Substitutions in a minibinder against a Paenibacillus SLOG family protein

The target was a SLOG family protein from Paenibacillus: MIDKTICFTGHRPNKLGGYDENNPIAKYVKEQLNAEILNAILYGGYTRFIAGGALGVDTWAAEEVLYFRDEVGLDITLELFAPFEGQEVKWFEESKKRYFSIMERCNKVVNVCEPGYAAWKMIVRDKAMVDESGLVMAVWNGDLGRSGTGHTVEYAKKMKRDMIIIDPRFYNATITLG

The starting design was a 75-residue minibinder: MSRRLRRQLRLLQQVLRENFQIEVARARRVIIKRYGRTLSKRRLRRLMRHARRPAQRQLDWDMQRAEAFFRRQNR

Computed backbone of the complex, before any changes:
């Protein structure tokens, strides 16, 4: 089960061209997620996907998994690992609606920590996702600093998980070709 | 670009197209094996379109790089 489970990690929209998702970086990242998720299903036999529910990569990856499950009809599952119940309460209404849609559609919701905001709960949630997964699909620019995504990638390496890295800086190469 | 270099570029491009067709055929075999008995024809075509897309992007990228490389050769 763990060996056929993927979890996602990655940057928030401010590092991916901003909140207007019509930007070239977001388009590239979504295209790469679509391709890598399908590759994992077809050639890796992955069937269980875990997303954190944050804005940005978490949301985009969750939506790609649901597309393959619901529109294409593949026999796969999505689980949502939230850091705590109510993480969305201060988000814009459209972001809340998008999150609730994913929550309603996914196969399982896990609230990893007790309610109440605390930055460390995001870290605990990320570790729980990696602990349950054999592969981490990361949208990450390779920054070795102590960013949330970088921390999760380092933990995954320590735990000897397989990894797929999607580097958003390569959006220019795809757009130049396309 | 010289006549020789243009010929070499065309040969490389032919190899790139052949590799693309091999990758597309591999994807089709896997999809039919895994889902050919359970998905509708419409869903199978949709799945194949998604599987073809990354191979197409790689081909387009490699073709552009090949052209740029040979145009820079001034021999």
């Amino acid at each position: 089960m763990i060996d056929k489970t993927i979890c996602f990690t990655g940057h928030r929209p401010n590092k991916l061209g901003g909140y207007d998702e019509n930007n070239p970086i977001a388009k590239y990242v979504k295209e790469q997620l679509n391709a890598e998720i399908l590759n994992a299903i077809l050639y890796g036999g992955y069937t269980r996907f875990i997303a954190g529910g944050a804005l940005g990569v978490d949301t985009w990856a969750a939506e790609e998994v649901l597309y393959f499950r619901d529109e294409v009809g593949l026999d796969i599952t999505l689980e949502l690992f939230a850091p705590f119940e109510g993480q969305e309460v201060k988000w814009f209404e459209e972001s809340k609606k998008r999150y609730f849609s994913i929550m309603e559609r996914c196969n399982k919701v896990v609230n990893v920590c007790e309610p109440g905001y605390a930055a460390w709960k995001m870290i605990v949630r990320d570790k729980a996702m990696v602990d349950e997964s054999g592969l981490v699909m990361a949208v990450w620019n390779g920054d070795l600093g102590r960013s949330g995504t970088g921390h999760t990638v380092e933990y995954a390496k320590k735990m000897k998980r397989d990894m797929i890295i999607i580097d958003p800086r390569f959006y220019n190469a795809t757009i130049t070709l396309g | 670009m010289s006549r020789r270099l243009r010929r070499q570029l065309r040969l490389l491009q032919q190899v790139l197209r052949e590799n693309f067709q091999i990758e597309v055929a591999r994807a089709r075999r896997v999809i039919i094996k895994r889902y050919g008995r359970t998905l509708s024809k419409r869903r199978l075509r949709r799945l194949m379109r998604h599987a073809r897309r990354p191979a197409q992007r790689q081909l387009d990228w490699d073709m552009q790089r090949a052209e740029a490389f040979f145009r820079r050769q001034n021999r």

The site was a mostly helical surface where target Leu38, Leu42, Val72 and Leu74 formed a hydrophobic patch, bordered by Asn34, Tyr43, Tyr67 and Glu71. The binder covered it with two helices and their connecting loop. All structures and outcomes here were computed, with no affinity measurements behind them.

The first mutant changed binder Arg26 to Phe, Ala51 to Leu and Arg57 to Gln, and the modelled interface deteriorated sharply. Arg26, on the first helix, had rested against target Tyr43. On the second helix, Ala51 had grazed target Leu38 and Leu42, and Arg57 had made only glancing contact. The mutant could not be placed reliably. Leucine may have crowded the patch, but its effect was not isolated.

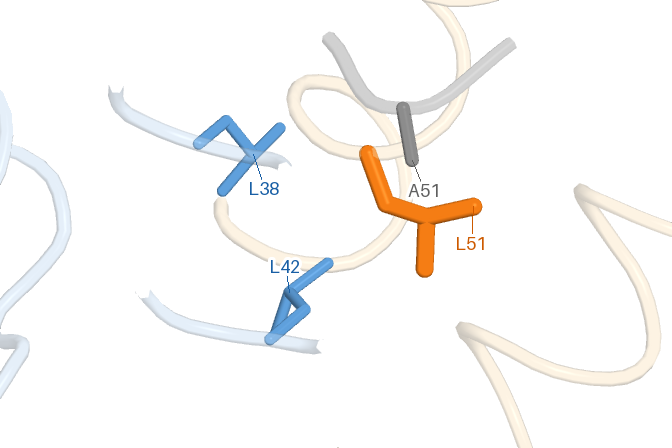
Binder Ala51 to Leu, with the old side chain in gray, the new one in orange, and target Leu38 and Leu42 in blue. Only one of the repeated predictions is pictured each time, with dashes for its possible hydrogen bonds; the discussion ignores those that don't recur across predictions.

Binder Ala55 to Tyr, made alone on the starting design, caused a large deterioration. This second-helix alanine had no lasting target contact, and tyrosine left the binding mode uncertain. Perhaps the ring could not be accommodated as this design sat.

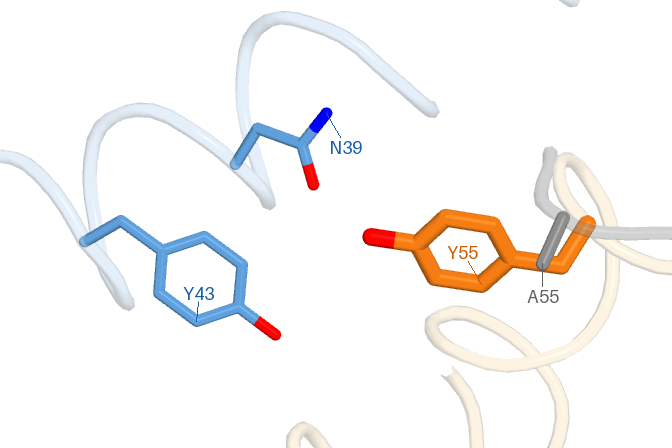
Binder Ala55 to Tyr, near target Asn39 and Tyr43.

With binder Leu47 to Phe and Gln64 to Lys, the modelled interface deteriorated badly. Leu47 had nestled among target Leu38, Val72 and Leu74, whereas Gln64 had no steady partner. No trustworthy pose emerged, so a poor fit of the larger ring was only a suspicion.

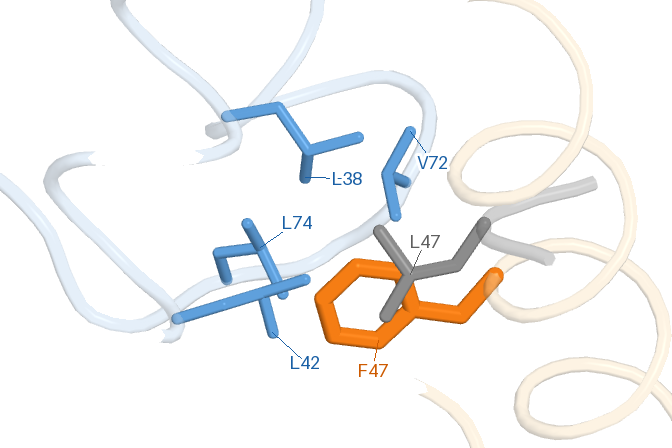
Binder Leu47 to Phe, among target Leu38, Leu42, Val72 and Leu74.

Changing binder Arg34 to Lys, Arg46 to Phe and Arg57 to Gln brought a steep deterioration. Arg34 had hydrogen bonded to the backbone of target Ile41 and Leu42, and Arg46 had formed a salt bridge with target Glu71. Lysine offers fewer hydrogen-bonding options and phenylalanine has no charge, so either could explain why no dependable complex was predicted.

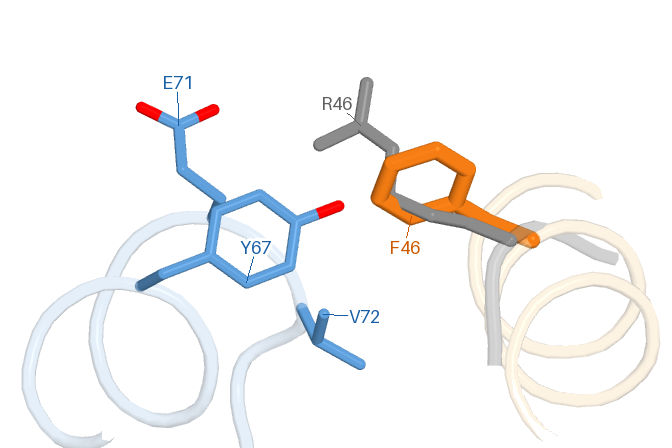
Binder Arg46 to Phe, beside target Tyr67, Glu71 and Val72.

After the single substitution of binder Gln13 to Glu, the modelled interface deteriorated greatly. The pose became uncertain even though this first-helix residue had made no steady contact with the target. The contacts did not explain the result.

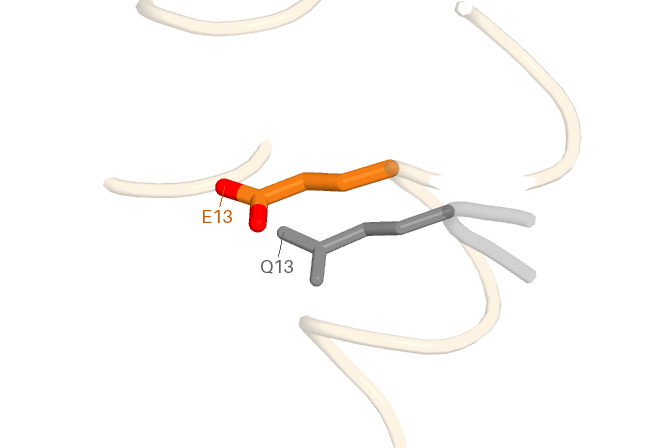
Binder Gln13 to Glu, with no target residue near enough to draw.

Pairing binder Leu47 to Phe with Arg57 to His produced a severe deterioration, with no reliable placement. Arg57 had only brushed target Glu31, Gln32 and Ala35. Suspicion therefore fell again on replacing the well-packed leucine, although that substitution was never made alone.

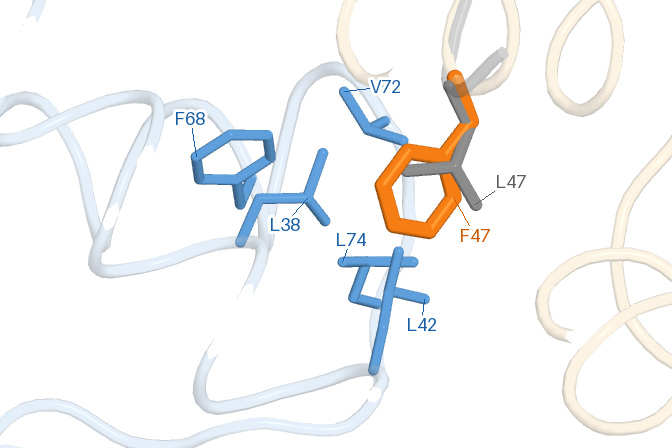
Binder Leu47 to Phe, overlaid on the earlier design's pose, with target Leu38, Leu42, Phe68, Val72 and Leu74.

Binder Arg26 to Val, Arg43 to Thr and Trp61 to Phe together made the modelled interface deteriorate sharply. Arg43, early in the second helix, had reached the backbone of target Asp70 and Glu71, while Trp61 had no consistent contact. The shorter side chains at 26 and 43 may have fallen short of their partners, but the pose was too uncertain to tell.

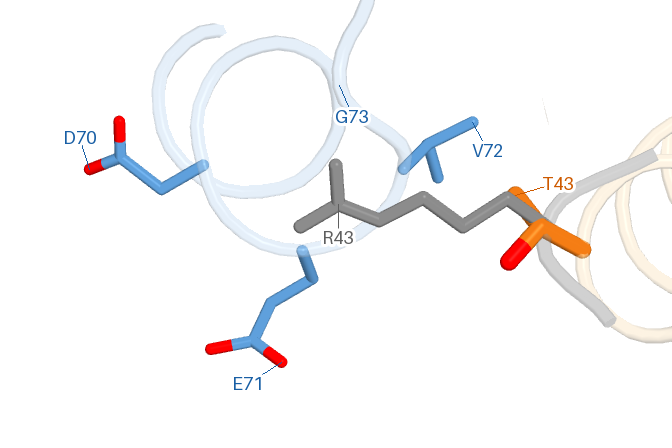
Binder Arg43 to Thr, near target Asp70, Glu71, Val72 and Gly73.

When binder Leu12 to Thr, Tyr35 to Phe and Pro54 to Thr were combined, the modelled interface improved. Position 12 still had no steady contact, and Phe35 lay against target Leu74 as the tyrosine had. Pro54 had touched target Ala35, and threonine kept that contact, reached Leu38 and hydrogen bonded to Asn34. Removing proline may also have relaxed the second helix, though no substitution could be credited alone. The pose shifted, and the backbone of binder Ala27 gained a hydrogen bond to target Tyr43, while binder Arg43 lost its bonds to the target backbone. This mutant became the running best.

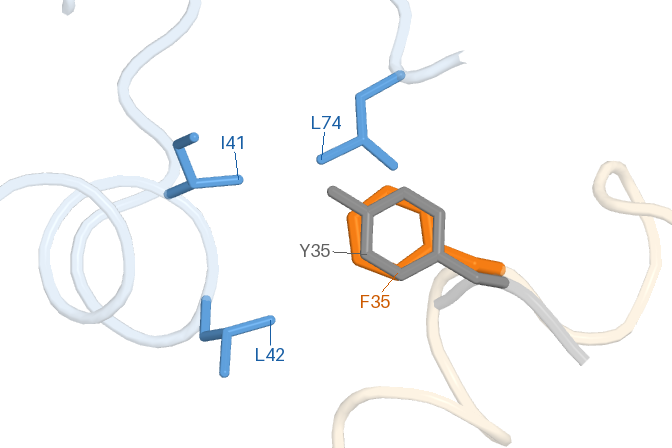
Binder Tyr35 to Phe, beside target Ile41, Leu42 and Leu74.

On that background, binder Arg46 to Lys and Gln64 to Lys improved the modelled interface greatly. Lys46 kept the salt bridge and backbone hydrogen bond with target Glu71, and leaned on that residue instead of Val72. Lys64 had no steady partner, but nearby binder Trp61 moved from target Tyr171 to Phe170, and binder Arg65 gained a bond to the Phe170 backbone and contact with target Ile175. The benefit could have come from either end of the helix. Both substitutions were carried forward.

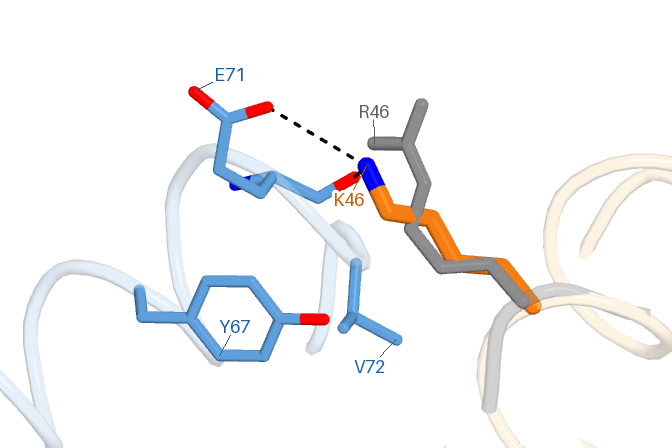
Binder Arg46 to Lys, with target Tyr67, Glu71 and Val72.

The next mutant took binder Arg26 to Tyr, Ala51 to Gly and Arg65 to Asp, and the modelled interface deteriorated heavily. Arg65 had hydrogen bonded to target Tyr28 and the Phe170 backbone, a role that a short acidic side chain would struggle to fill. Glycine may also have loosened the helix. Without a credible pose, both remained guesses.

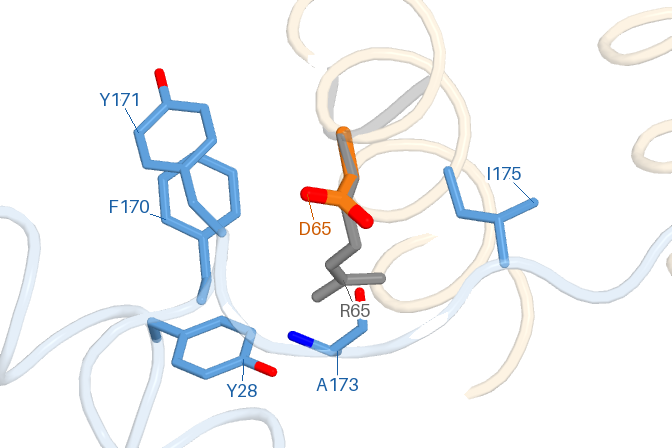
Binder Arg65 to Asp, overlaid on the earlier design's pose, with target Tyr28, Phe170, Tyr171, Ala173 and Ile175.

Binder Arg26 to Leu with Lys46 to Glu led to a deterioration. Leu26 still lay against target Tyr43. Glu46 found a hydrogen bond to target Tyr67 but gave up the salt bridge to Glu71. Placing one acid near another seemed the likelier cost.

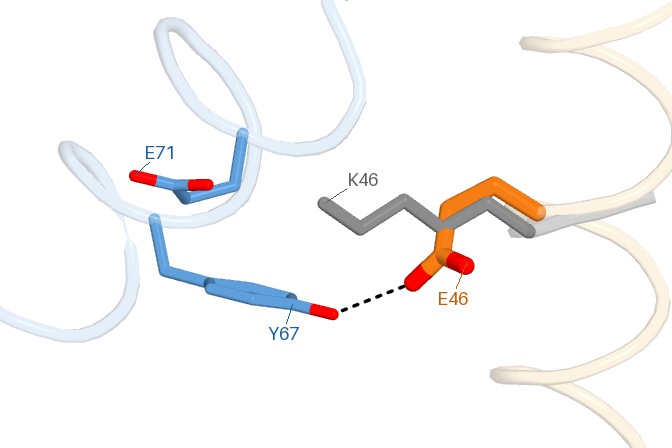
Binder Lys46 to Glu, near target Tyr67 and Glu71.

With binder Arg34 to Glu and Phe35 to Met, the deterioration was large. Met35 held on to target Leu74 and added Leu42, but Glu34 lost both backbone partners, target Ile41 and Leu42. A carboxylate cannot donate hydrogen bonds to carbonyls as arginine does, which probably outweighed the extra packing.

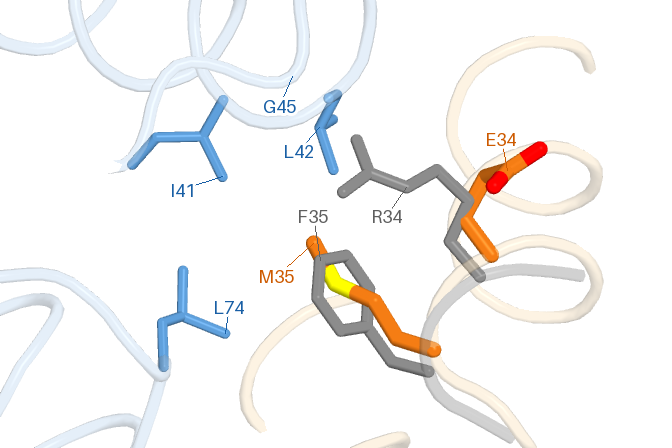
Binder Arg34 to Glu and Phe35 to Met, with target Ile41, Leu42, Gly45 and Leu74.

Another mutant combined binder Thr12 to Ala, Gln14 to Arg and Thr54 to Val, and the modelled interface deteriorated. Ala12 lost a contact that threonine had by then made with target Leu177, and position 14 had no steady partner either way. Val54 preserved the packing against target Ala35 and Leu38 but lacked the hydroxyl that had bonded to Asn34. Either loss might have mattered.

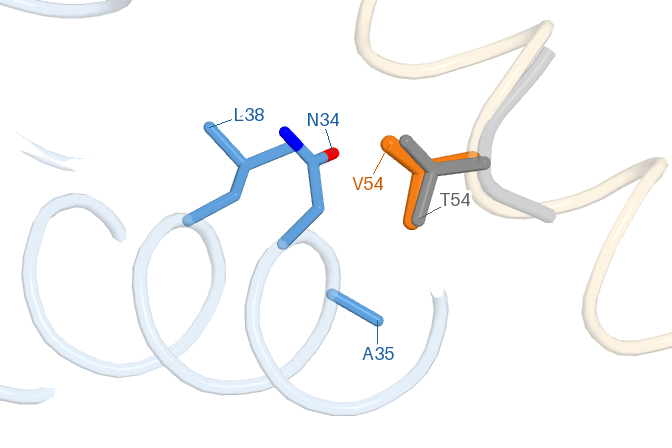
Binder Thr54 to Val, beside target Asn34, Ala35 and Leu38.

Binder Ala55 to Tyr was then tried alone on the running best, and the modelled interface improved. Where alanine had made no lasting contact, the ring lay on target Leu38 and the tyrosine hydrogen bonded to Asn39, a good match for the polar edge of a hydrophobic patch. Binder Leu47 and Ala51 gained contact with target Phe68 and Leu38, respectively, and binder His50 bonded to target Glu64. His50 and Thr54 both let go of target Asn34, so those bonds were dispensable here. The same substitution had been very harmful in the starting design, and the intervening pose shift or the removal of neighbouring Pro54 may have made room for it. Tyr55 was kept.

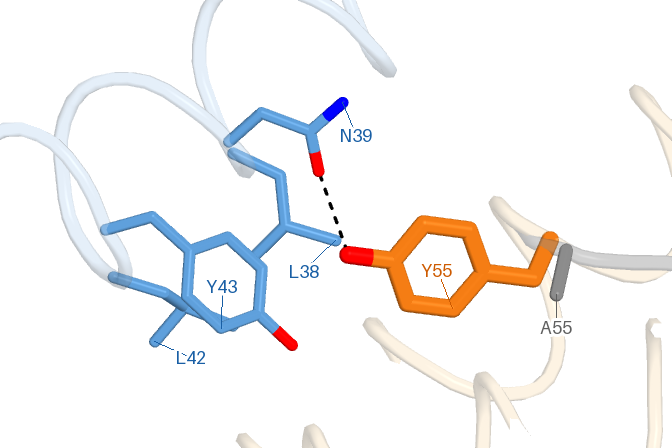
Binder Ala55 to Tyr, with target Leu38, Asn39, Leu42 and Tyr43.

Taking binder Arg34 to Glu, Tyr55 to His and Ala68 to Leu made the modelled interface deteriorate severely. Glu34 again lost the bonds to the target backbone. His55 gave up target Leu38 and Asn39 and merely skimmed Tyr43, while Leu68 lost alanine's contact with target Thr174. All three positions lost something, so the blame could not be apportioned.

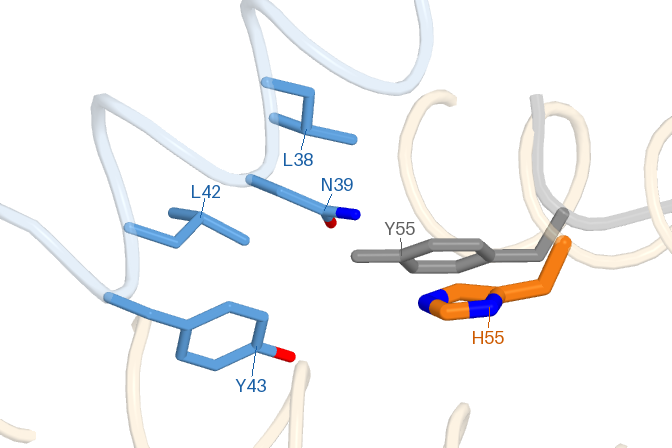
Binder Tyr55 to His, with target Leu38, Asn39, Leu42 and Tyr43.

The best design overall carried Leu12 to Thr, Tyr35 to Phe, Arg46 to Lys, Pro54 to Thr, Ala55 to Tyr and Gln64 to Lys. Its interface was confidently modelled and greatly improved over the start.

Its sequence was: MSRRLRRQLRLTQQVLRENFQIEVARARRVIIKRFGRTLSKRRLRKLMRHARRTYQRQLDWDMKRAEAFFRRQNR

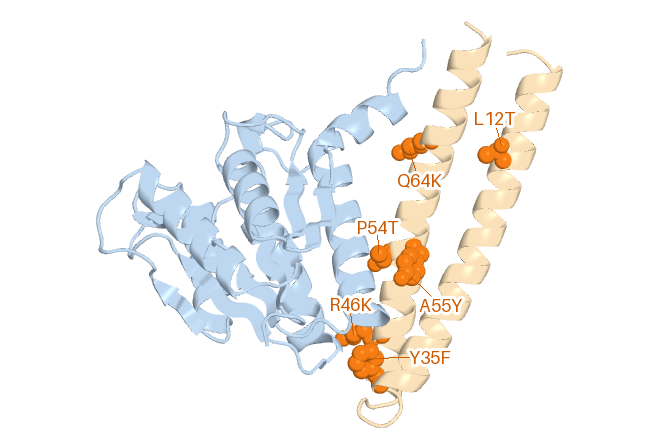
The whole final complex, with the target in pale blue, the binder in pale orange and the side chains that differ from the start as orange spheres.

For this target, the predictions favored hydrophobic cover over the central patch: binder Val30 and Ile31 on target Leu42, binder Phe35 and Leu39 on target Leu74, and binder Leu47 on target Phe68 and Val72. Around target Leu38 they favored a small alanine at binder position 51, threonine at 54 and, only once the earlier substitutions were present, tyrosine at 55. At the rim they favored arginine at 34 to donate hydrogen bonds to the target backbone, and a positive side chain at 46 facing target Glu71. Binder Trp61 extended the interface onto target Lys27, Tyr28 and Tyr171. The predictions disfavored acids at binder positions 13, 34, 46 and 65 and phenylalanine at 47, although only Gln13 to Glu was tested in isolation.